The target was the thiol reductase thioredoxin of Methanofollis.

Target sequence: MPRLVLIDFYSAWCEPCREQTAAVDEVAGRLGEAVEVRKVDVAERRDLVSAYRLTTVPTIVIEMDGKVVKRLERPADAETLESLLNSLTDDHETRGRDYEQTSAD

Starting nanobody, numbered sequentially along the chain: EVQLVESGGGLVKPGGSLRLSCAASGFAFSEFGGFWFRQAPGKEREFVSAILKDGSTYYADSVKGRFTISRDNAKNSLYLQMNSLRAEDTAVYYCVTQRNFPFFAIVYWGQGTLVTVSS

Backbone model:
């Protein structure tokens, strides 16, 4: 299973950020240990703003095994986030299942 | 291009006062509001004060009653009046603004100005 990290970049005083964080919290509750959530206030972490080349908030960055695989610069609801995260897990699992099916010796 | 330039930092004794300024270009504080954050040596950056577009002001509990945020729309400048300074106020102070859109916001930073409160 890949290690999924969802980074929620937000700012205080940002209404769409509050809605995005609520959706992230809902997804974290549903997926549990399948995803690690990190919340980053961009006003407090200029270093991460630079490192991730952020231009807007909210921004969701999803890392798989330490590498950025998805970047969302528009708000996404909990259903969308969950579908995305499941798709990333399903693609990894399907790829592994295909390999095991073809080499089941 | 949005630019924020802080000034007014320096060395001051406990109980003293300083006024920080932030000159802006490329946007108007009257449209976006303004924020002050600070970072003490070895610590995380923390919120100090905000003045929003509608003129509402907000303060961290640690500075309430001692600090006053204001703006001058004619000079397009943001200010932080710091009174009754304490050693724990020693930090680099950053001017920040945020441009809000219906579905996202853009955050802009100054380079910081150092305030040292020491005997």
């Amino acid at each position: 299973m890949p290690r999924l990290v969802l980074i929620d970049f937000y700012s205080a005083w940002c209404e769409p950020c509050r809605e995005q964080t609520a959706a992230v919290d809902e997804v974290a509750g549903r997926l549990g240990e399948a995803v690690e959530v990190r919340k980053v206030d961009v006003a407090e972490r200029r270093d991460l703003v630079s490192a991730y080349r952020l231009t807007t908030v909210p921004t969701i960055v999803i890392e798989m095994d330490g590498k950025v695989v998805k970047r969302l610069e528009r708000p996404a609801d909990a259903e969308t986030l969950e579908s995305l995260l499941n798709s990333l897990t399903d693609d990894h699992e399907t790829r592994g299942r295909d390999y095991e099916q073809t080499s089941a010796d | 291009e949005v630019q924020l330039v802080e000034s007014g930092g320096g060395l001051v004794k406990p109980g003293g006062s300083l006024r920080l300024s932030c000159a802006a270009s490329g946007f108007a504080f009257s449209e976006f509001g303004g924020f002050w954050f600070r970072q003490a040596p070895g610590k995380e950056r923390e919120f100090v004060s905000a003045i929003l577009k509608d003129g509402s002001t907000y303060y961290a509990d640690s500075v309430k009653g001692r600090f006053t945020i204001s703006r001058d729309n004619a000079k397009n400048s943001l200010y932080l009046q710091m009174n009754s300074l304490r050693a724990e106020d020693t930090a680099v102070y950053y001017c920040v603004t945020q441009r809000n859109f219906p579905f996202f916001a853009i955050v802009y930073w100054g380079q910081g100005t150092l305030v040292t409160v020491s005997s």

All structures and outcomes reported here were computed rather than measured, and real binding may differ.

## Round 1: Gln98Ala

Gln98, in the binder's CDR3, hydrogen-bonded to target Ser11 and to the backbone of target Trp13. With alanine in its place, the design was predicted to bind worse than the starting nanobody, which remained the baseline. The variant could not be positioned reliably, but alanine has no side-chain amide, and the loss of those hydrogen bonds was the likely cost.

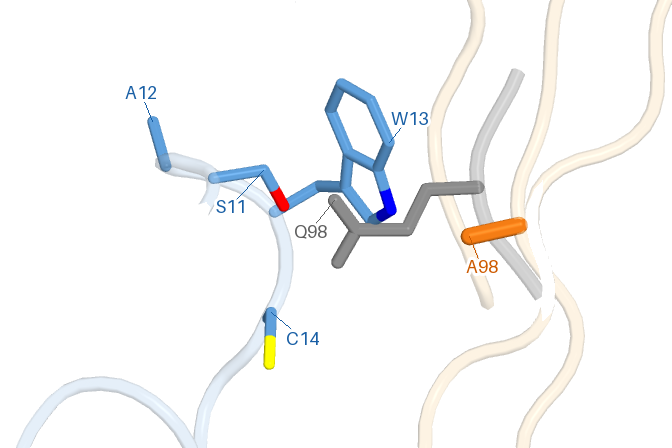
Gln98Ala is shown with the old side chain in gray, the new one in orange, and target Ser11, Ala12, Trp13 and Cys14 in blue. In every panel, a dashed line is a polar contact in that particular model; the description keeps to bonds found in a majority of the models.

## Round 2: Phe104Val

Valine replaced Phe104, a CDR3 residue that rested against target Thr56. Predicted binding was essentially unchanged, and phenylalanine was retained. The smaller valine still reached Thr56, suggesting that this contact did not require an aromatic ring.

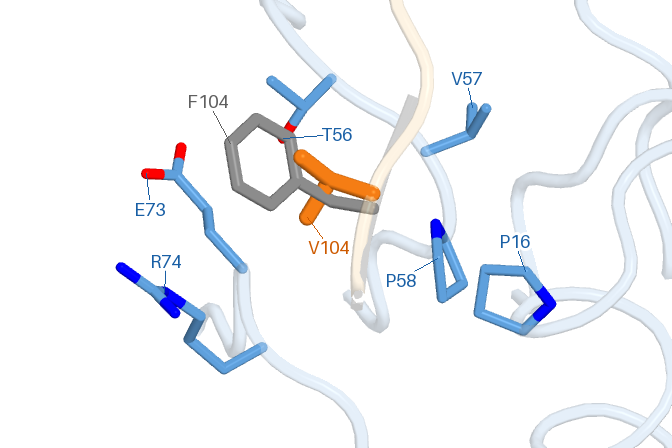
Phe104Val is shown near target Thr56, Val57, Pro58 and Arg74.

## Round 3: Ala105Tyr

Ala105 of CDR3, whose backbone hydrogen-bonded to that of target Val57, was changed to tyrosine. The edit underperformed in silico and was dropped. No dependable arrangement of the complex emerged. A bond between backbones holds two chains close together, which may have left too little room for a ring.

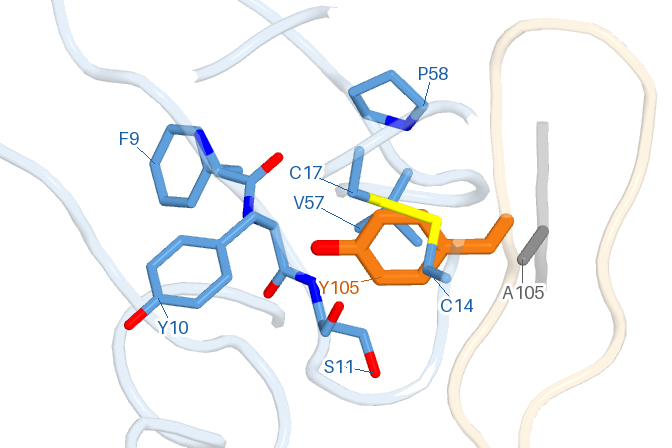
Ala105Tyr is laid onto the baseline pose beside target Ser11, Cys14, Cys17 and Val57.

## Round 4: Ala105Trp

The same binder alanine, paired with the main chain of target Val57, was next exchanged for tryptophan. The calculation strongly disfavored this edit, and the baseline stood. Although the variant's placement was uncertain, the heavier penalty was consistent with an indole being still harder to accommodate than tyrosine.

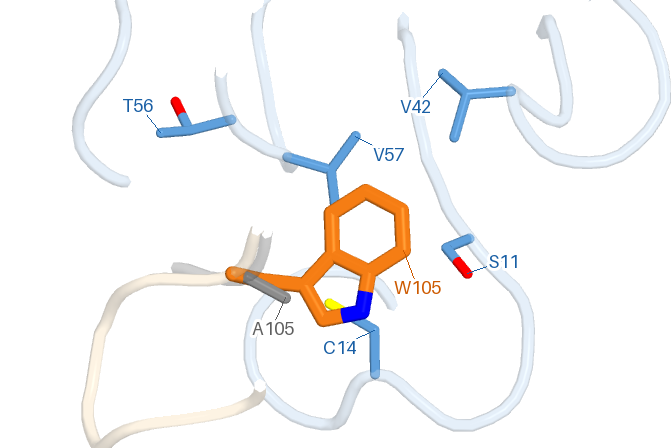
Ala105Trp is superimposed on the baseline pose near target Ser11, Cys14, Val42 and Val57.

## Round 5: Val107Ile

Val107 of CDR3 lay against target Val42 and was enlarged to isoleucine. The variant was neither a better nor a poorer predicted binder, so it was not adopted. Isoleucine touched the same Val42, and its extra carbon apparently found no further partner.

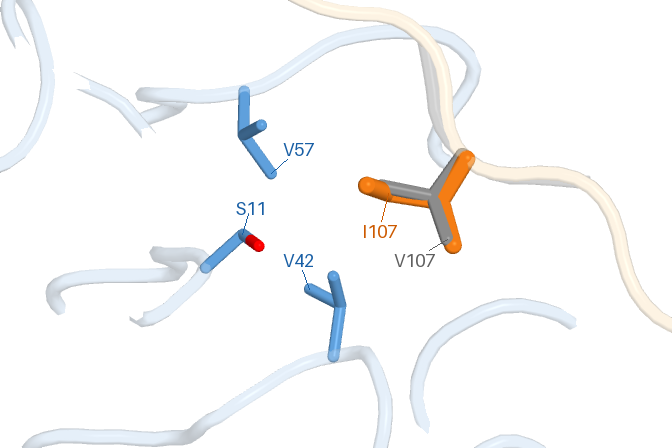
Val107Ile is shown with target Ser11, Val42 and Val57.

## Round 6: Asn100Lys

Lysine was substituted for Asn100, a CDR3 residue that only grazed target Trp13 and Cys14. The result was a poorer predicted binder and was set aside. Its contacts could not be assigned with confidence. A long, charged side chain may have been ill suited to these largely nonpolar neighbors, although the faint original contacts did not establish a cause.

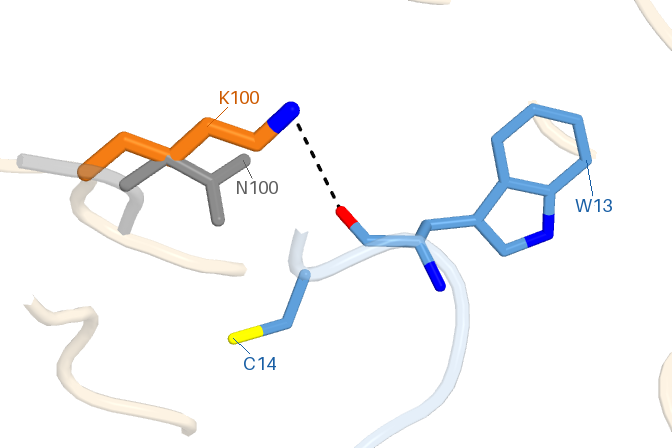
Asn100Lys appears beside target Trp13 and Cys14.

## Round 7: Phe103Tyr

Phe103 of CDR3, which leaned on target Pro75, was converted to tyrosine. This design outperformed the starting nanobody in silico and became the baseline. The ring still met Pro75, and no new hydrogen bond appeared, so the contacts did not explain the gain. Possibly the hydroxyl suited a partly exposed position while preserving the contact between ring and proline.

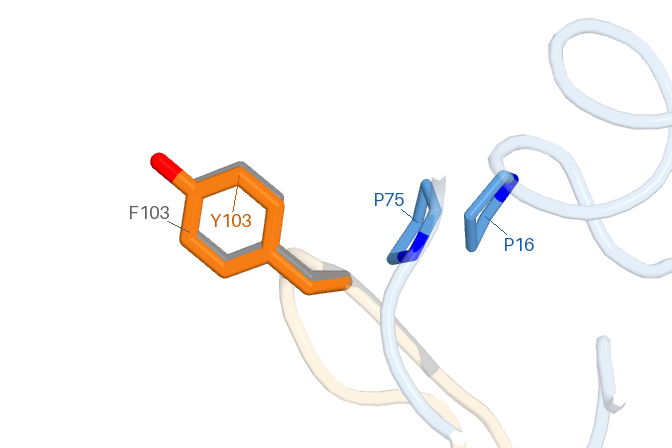
Phe103Tyr is shown with target Pro16 and Pro75.

## Round 8: Ile106Tyr

Ile106 of CDR3, in only marginal contact with target Thr55 and Thr56, was replaced by tyrosine. The variant was predicted to bind worse, and isoleucine stayed. No trustworthy pose was obtained. One possibility was that the rigid ring disturbed the loop next to binder Ala105 and its backbone hydrogen bond.

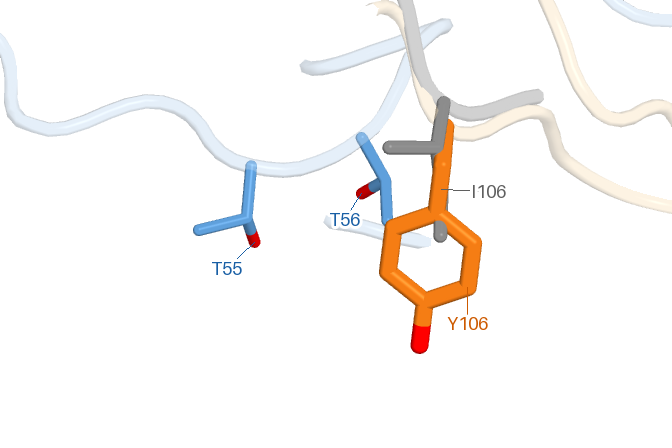
Ile106Tyr is drawn next to target Thr55 and Thr56.

## Round 9: Val107Leu

Binder Val107, still resting on target Val42, was changed to leucine. The calculation favored the edit, and it joined Tyr103 in the baseline. Leu107 contacted target Ser11 and Ala43 as well as Val42, while binder Phe104 gained a contact with target Arg74. Since isoleucine is the same size and had made no difference earlier, shape probably mattered more than bulk. Leucine branches one carbon farther from the backbone, which may have let it spread across this patch.

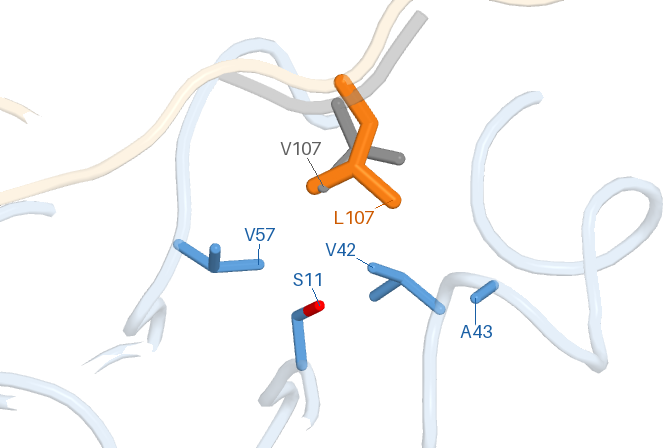
Val107Leu is shown among target Ser11, Val42, Ala43 and Val57.

## Round 10: Ala28Thr

Ala28 of CDR1, which had no persistent contact with the target, was exchanged for threonine. The design performed about as well as the baseline in silico and was not carried forward. Threonine likewise found no steady partner. The contact between binder Phe104 and target Arg74 disappeared without evident cost, suggesting that it contributed little.

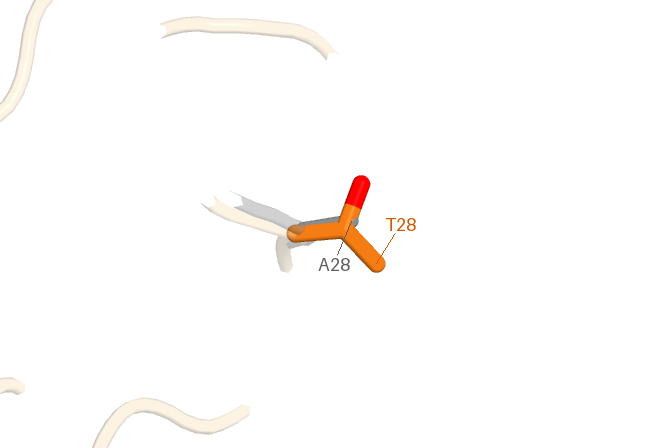
Ala28Thr is shown with no target residue close enough to be drawn.

## Round 11: Gly33Asn

Asparagine replaced Gly33, another CDR1 residue without a stable target contact. The variant was predicted to bind better and became the baseline, retaining Tyr103 and Leu107.

Asn33 itself only brushed target Trp13, but the interface changed elsewhere. Binder Gln98 gained a hydrogen bond to the backbone of target Ala12, binder Asn100 gained one to the backbone of target Trp13, and binder Phe37 recovered its contact with target Glu44. Binder Arg45 no longer lay close to the like charge of target Arg46, and binder Phe104 lost its contact with target Arg74. The benefit was therefore probably indirect: replacing a flexible glycine may have adjusted how the loops sat on the target.

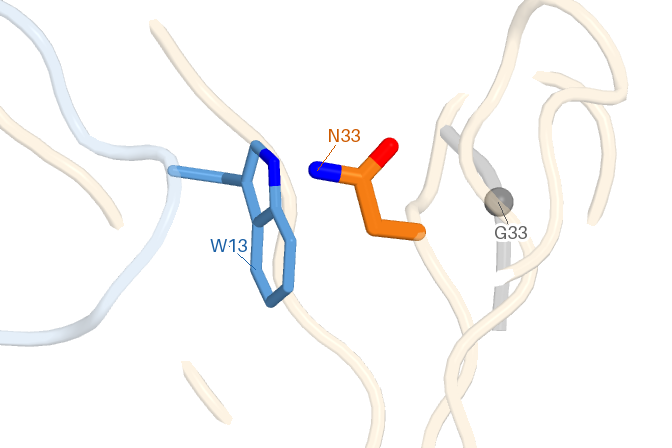
Gly33Asn is shown beside target Trp13.

## Round 12: Ala105Val

Binder Ala105, bonded through its backbone to target Val57, was enlarged to valine. This was a far poorer predicted binder and was discarded. Valine kept the backbone bond and added packing against target Cys14 and Val57. However, binder Phe37 lost its contact with target Glu44, and binder Asn100 lost its bond to target Trp13. Even this modest added bulk seemed to displace the binder, so that local contacts came at the expense of others.

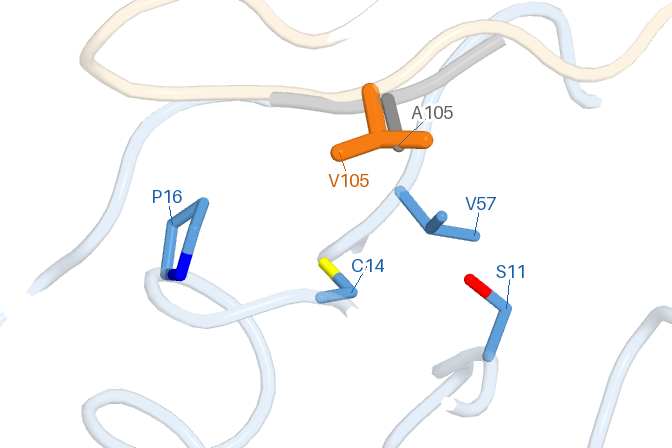
Val105 from the Ala105Val edit is drawn with target Ser11, Cys14, Pro16 and Val57.

## Round 13: Ala105Arg

Arginine was introduced at binder Ala105, the backbone partner of target Val57. The design underperformed severely in silico, leaving the baseline unchanged. Its binding geometry was unresolved. Arginine probably combined crowding with the cost of bringing a charge into a confined, mostly nonpolar site.

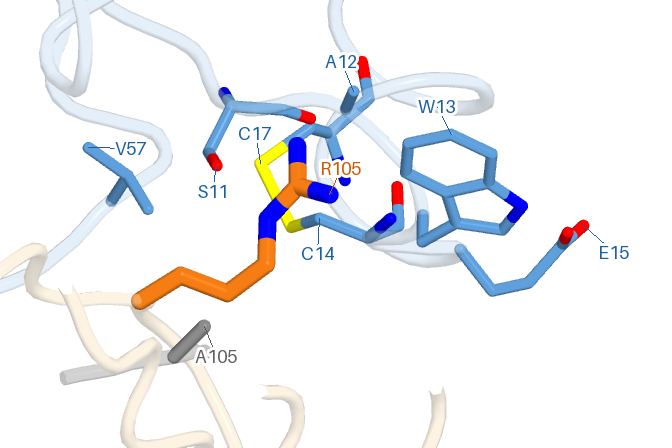
Ala105Arg is laid onto the baseline pose near target Ser11, Trp13, Cys14 and Val57.

## Round 14: Ile106Arg

Binder Ile106, which lightly touched target Thr55 and Thr56, was changed to arginine. The calculation showed no real preference, and isoleucine was kept. Arginine skimmed the same threonines. This side chain probably pointed mostly toward solvent, where flexible arginine could adapt more readily than the tyrosine tried earlier.

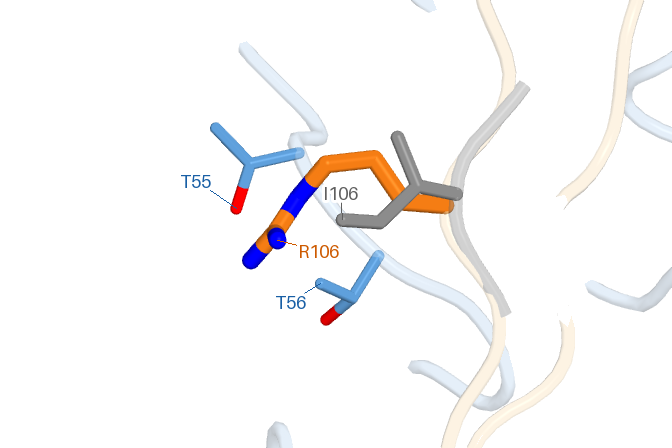
Ile106Arg appears alongside target Thr55 and Thr56.

## Round 15: Ala105Asp

Aspartate took the place of binder Ala105 at the main-chain link to target Val57. The variant was predicted to bind much worse and was rejected. It yielded no reliable complex to inspect. Although aspartate is short, it is larger than alanine, and stripping water from its carboxylate would probably have been costly here.

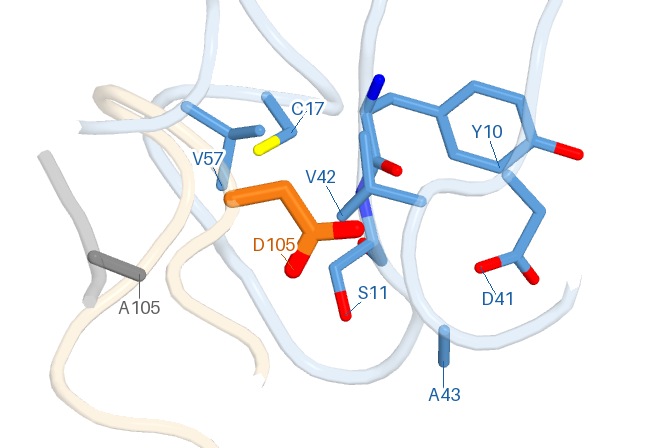
Ala105Asp is overlaid on the baseline pose with target Ser11, Cys17, Asp41, Val42 and Val57.

## Round 16: Leu107Val

Binder Leu107, which spanned target Ser11, Val42 and Ala43, was returned to valine. The reversion was strongly disfavored by the calculation, so leucine remained. Valine reached only Val42. Binder Tyr94 now touched target Arg46, but binder Arg45 again approached that residue's positive charge. Reduced packing and renewed repulsion plausibly accounted for the loss, and Asn33 evidently could not make up for the missing leucine.

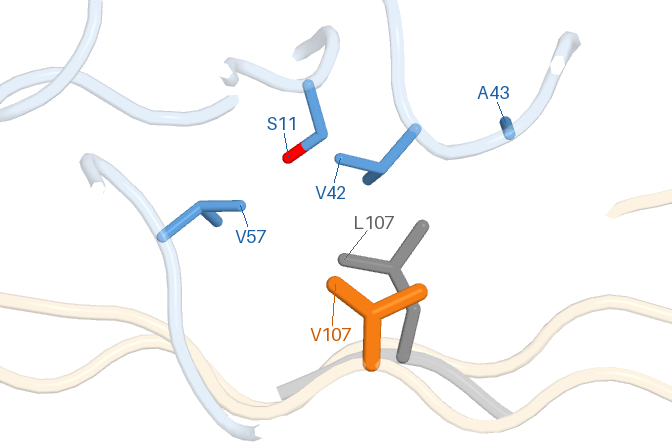
Leu107Val is shown with target Ser11, Val42, Ala43 and Val57.

## Round 17: Ala105Met

Binder Ala105, hydrogen-bonded to the main chain of target Val57, was replaced by methionine. A much poorer predicted binder resulted, and the edit was not kept. The variant could not be placed with confidence. Because methionine is flexible and uncharged, the outcome pointed to size as a problem in its own right.

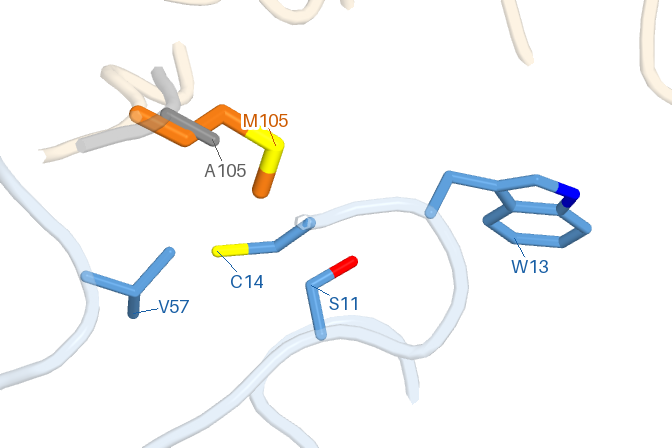
Ala105Met is drawn near target Ser11, Trp13, Cys14 and Val57.

## Round 18: Ala105Trp

Tryptophan was tested again at binder Ala105, opposite target Val57, now in the presence of Asn33, Tyr103 and Leu107. It underperformed in silico by a wide margin, and alanine was retained. As before, no credible pose emerged. The intervening edits had apparently opened no room for a large ring.

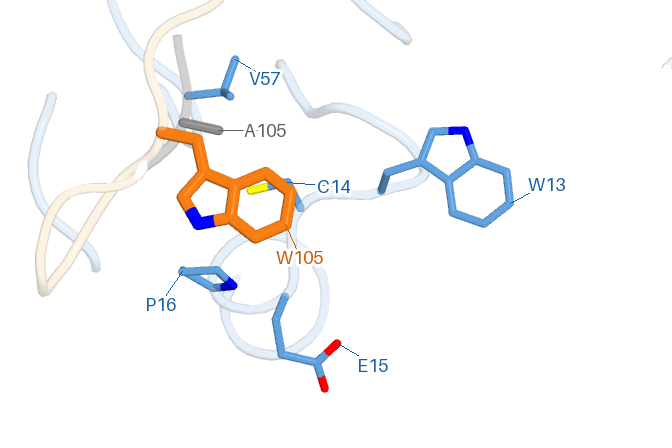
Ala105Trp is shown with target Trp13, Cys14, Glu15, Pro16 and Val57.

## Round 19: Ala50Glu

Ala50 of CDR2, which sat against target Trp13, was changed to glutamate. The design was predicted to bind far worse and was not adopted. Its orientation on the target was uncertain. In the baseline, Ala50 lined a nonpolar recess for Trp13 together with binder Phe35, Leu52 and Tyr58, and glutamate probably brought both excess volume and a poorly solvated charge into it.

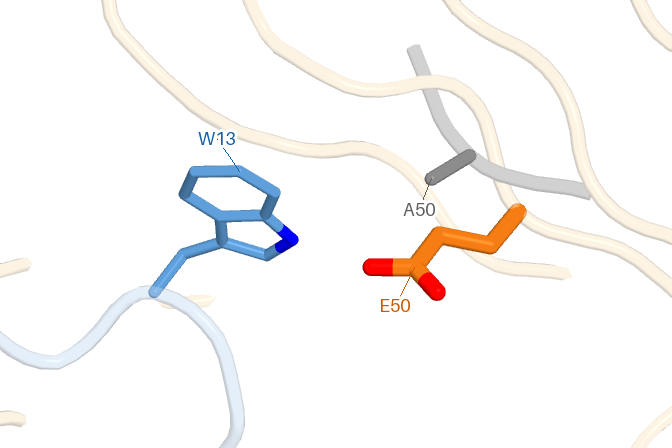
Ala50Glu is shown next to target Trp13.

## The resulting design

The best design was the baseline established in round 11, carrying Gly33Asn, Phe103Tyr and Val107Leu. It was predicted to bind far better than the starting nanobody, although its interface was modelled with only moderate confidence.

Final sequence: EVQLVESGGGLVKPGGSLRLSCAASGFAFSEFNGFWFRQAPGKEREFVSAILKDGSTYYADSVKGRFTISRDNAKNSLYLQMNSLRAEDTAVYYCVTQRNFPYFAILYWGQGTLVTVSS

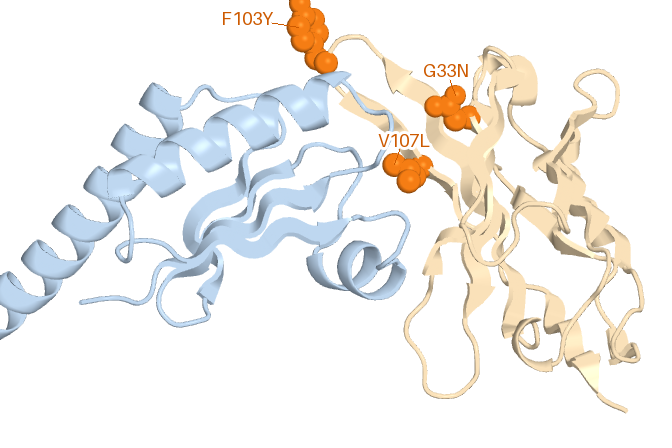
The whole final complex is shown with the target in pale blue, the binder in pale orange, and the side chains that differ from the start as orange spheres.

## What the predictions favored

The predictions favored a binder that surrounded target Trp13 with nonpolar side chains and hydrogen-bonded to the backbone nearby. Binder Phe35, Ala50, Leu52 and Tyr58 supplied the packing, while Gln98 and Asn100 bonded to the target stretch from Ser11 to Trp13. Asparagine at binder position 33 appeared to support this arrangement indirectly.

At target Val57, the preference was for a close backbone pairing with alanine at binder position 105. Every replacement tried was larger, and all were disfavored, whether aromatic, aliphatic or charged. Around target Val42 and Ala43, leucine suited binder position 107 best. It worked alongside the untested framework residues Phe37 and Trp109, the latter bonding to the backbone of both target residues and also contacting target Arg46 and Val49.

Tyrosine was preferred to phenylalanine at binder position 103, for unclear reasons. Binder positions 28, 104 and 106 tolerated threonine, valine and arginine, respectively, without benefit. The predictions argued against enlarging position 105, shortening Leu107, removing the Gln98 amide, and placing glutamate at 50, lysine at 100 or tyrosine at 106. More tentatively, they favored keeping binder Arg45 away from target Arg46.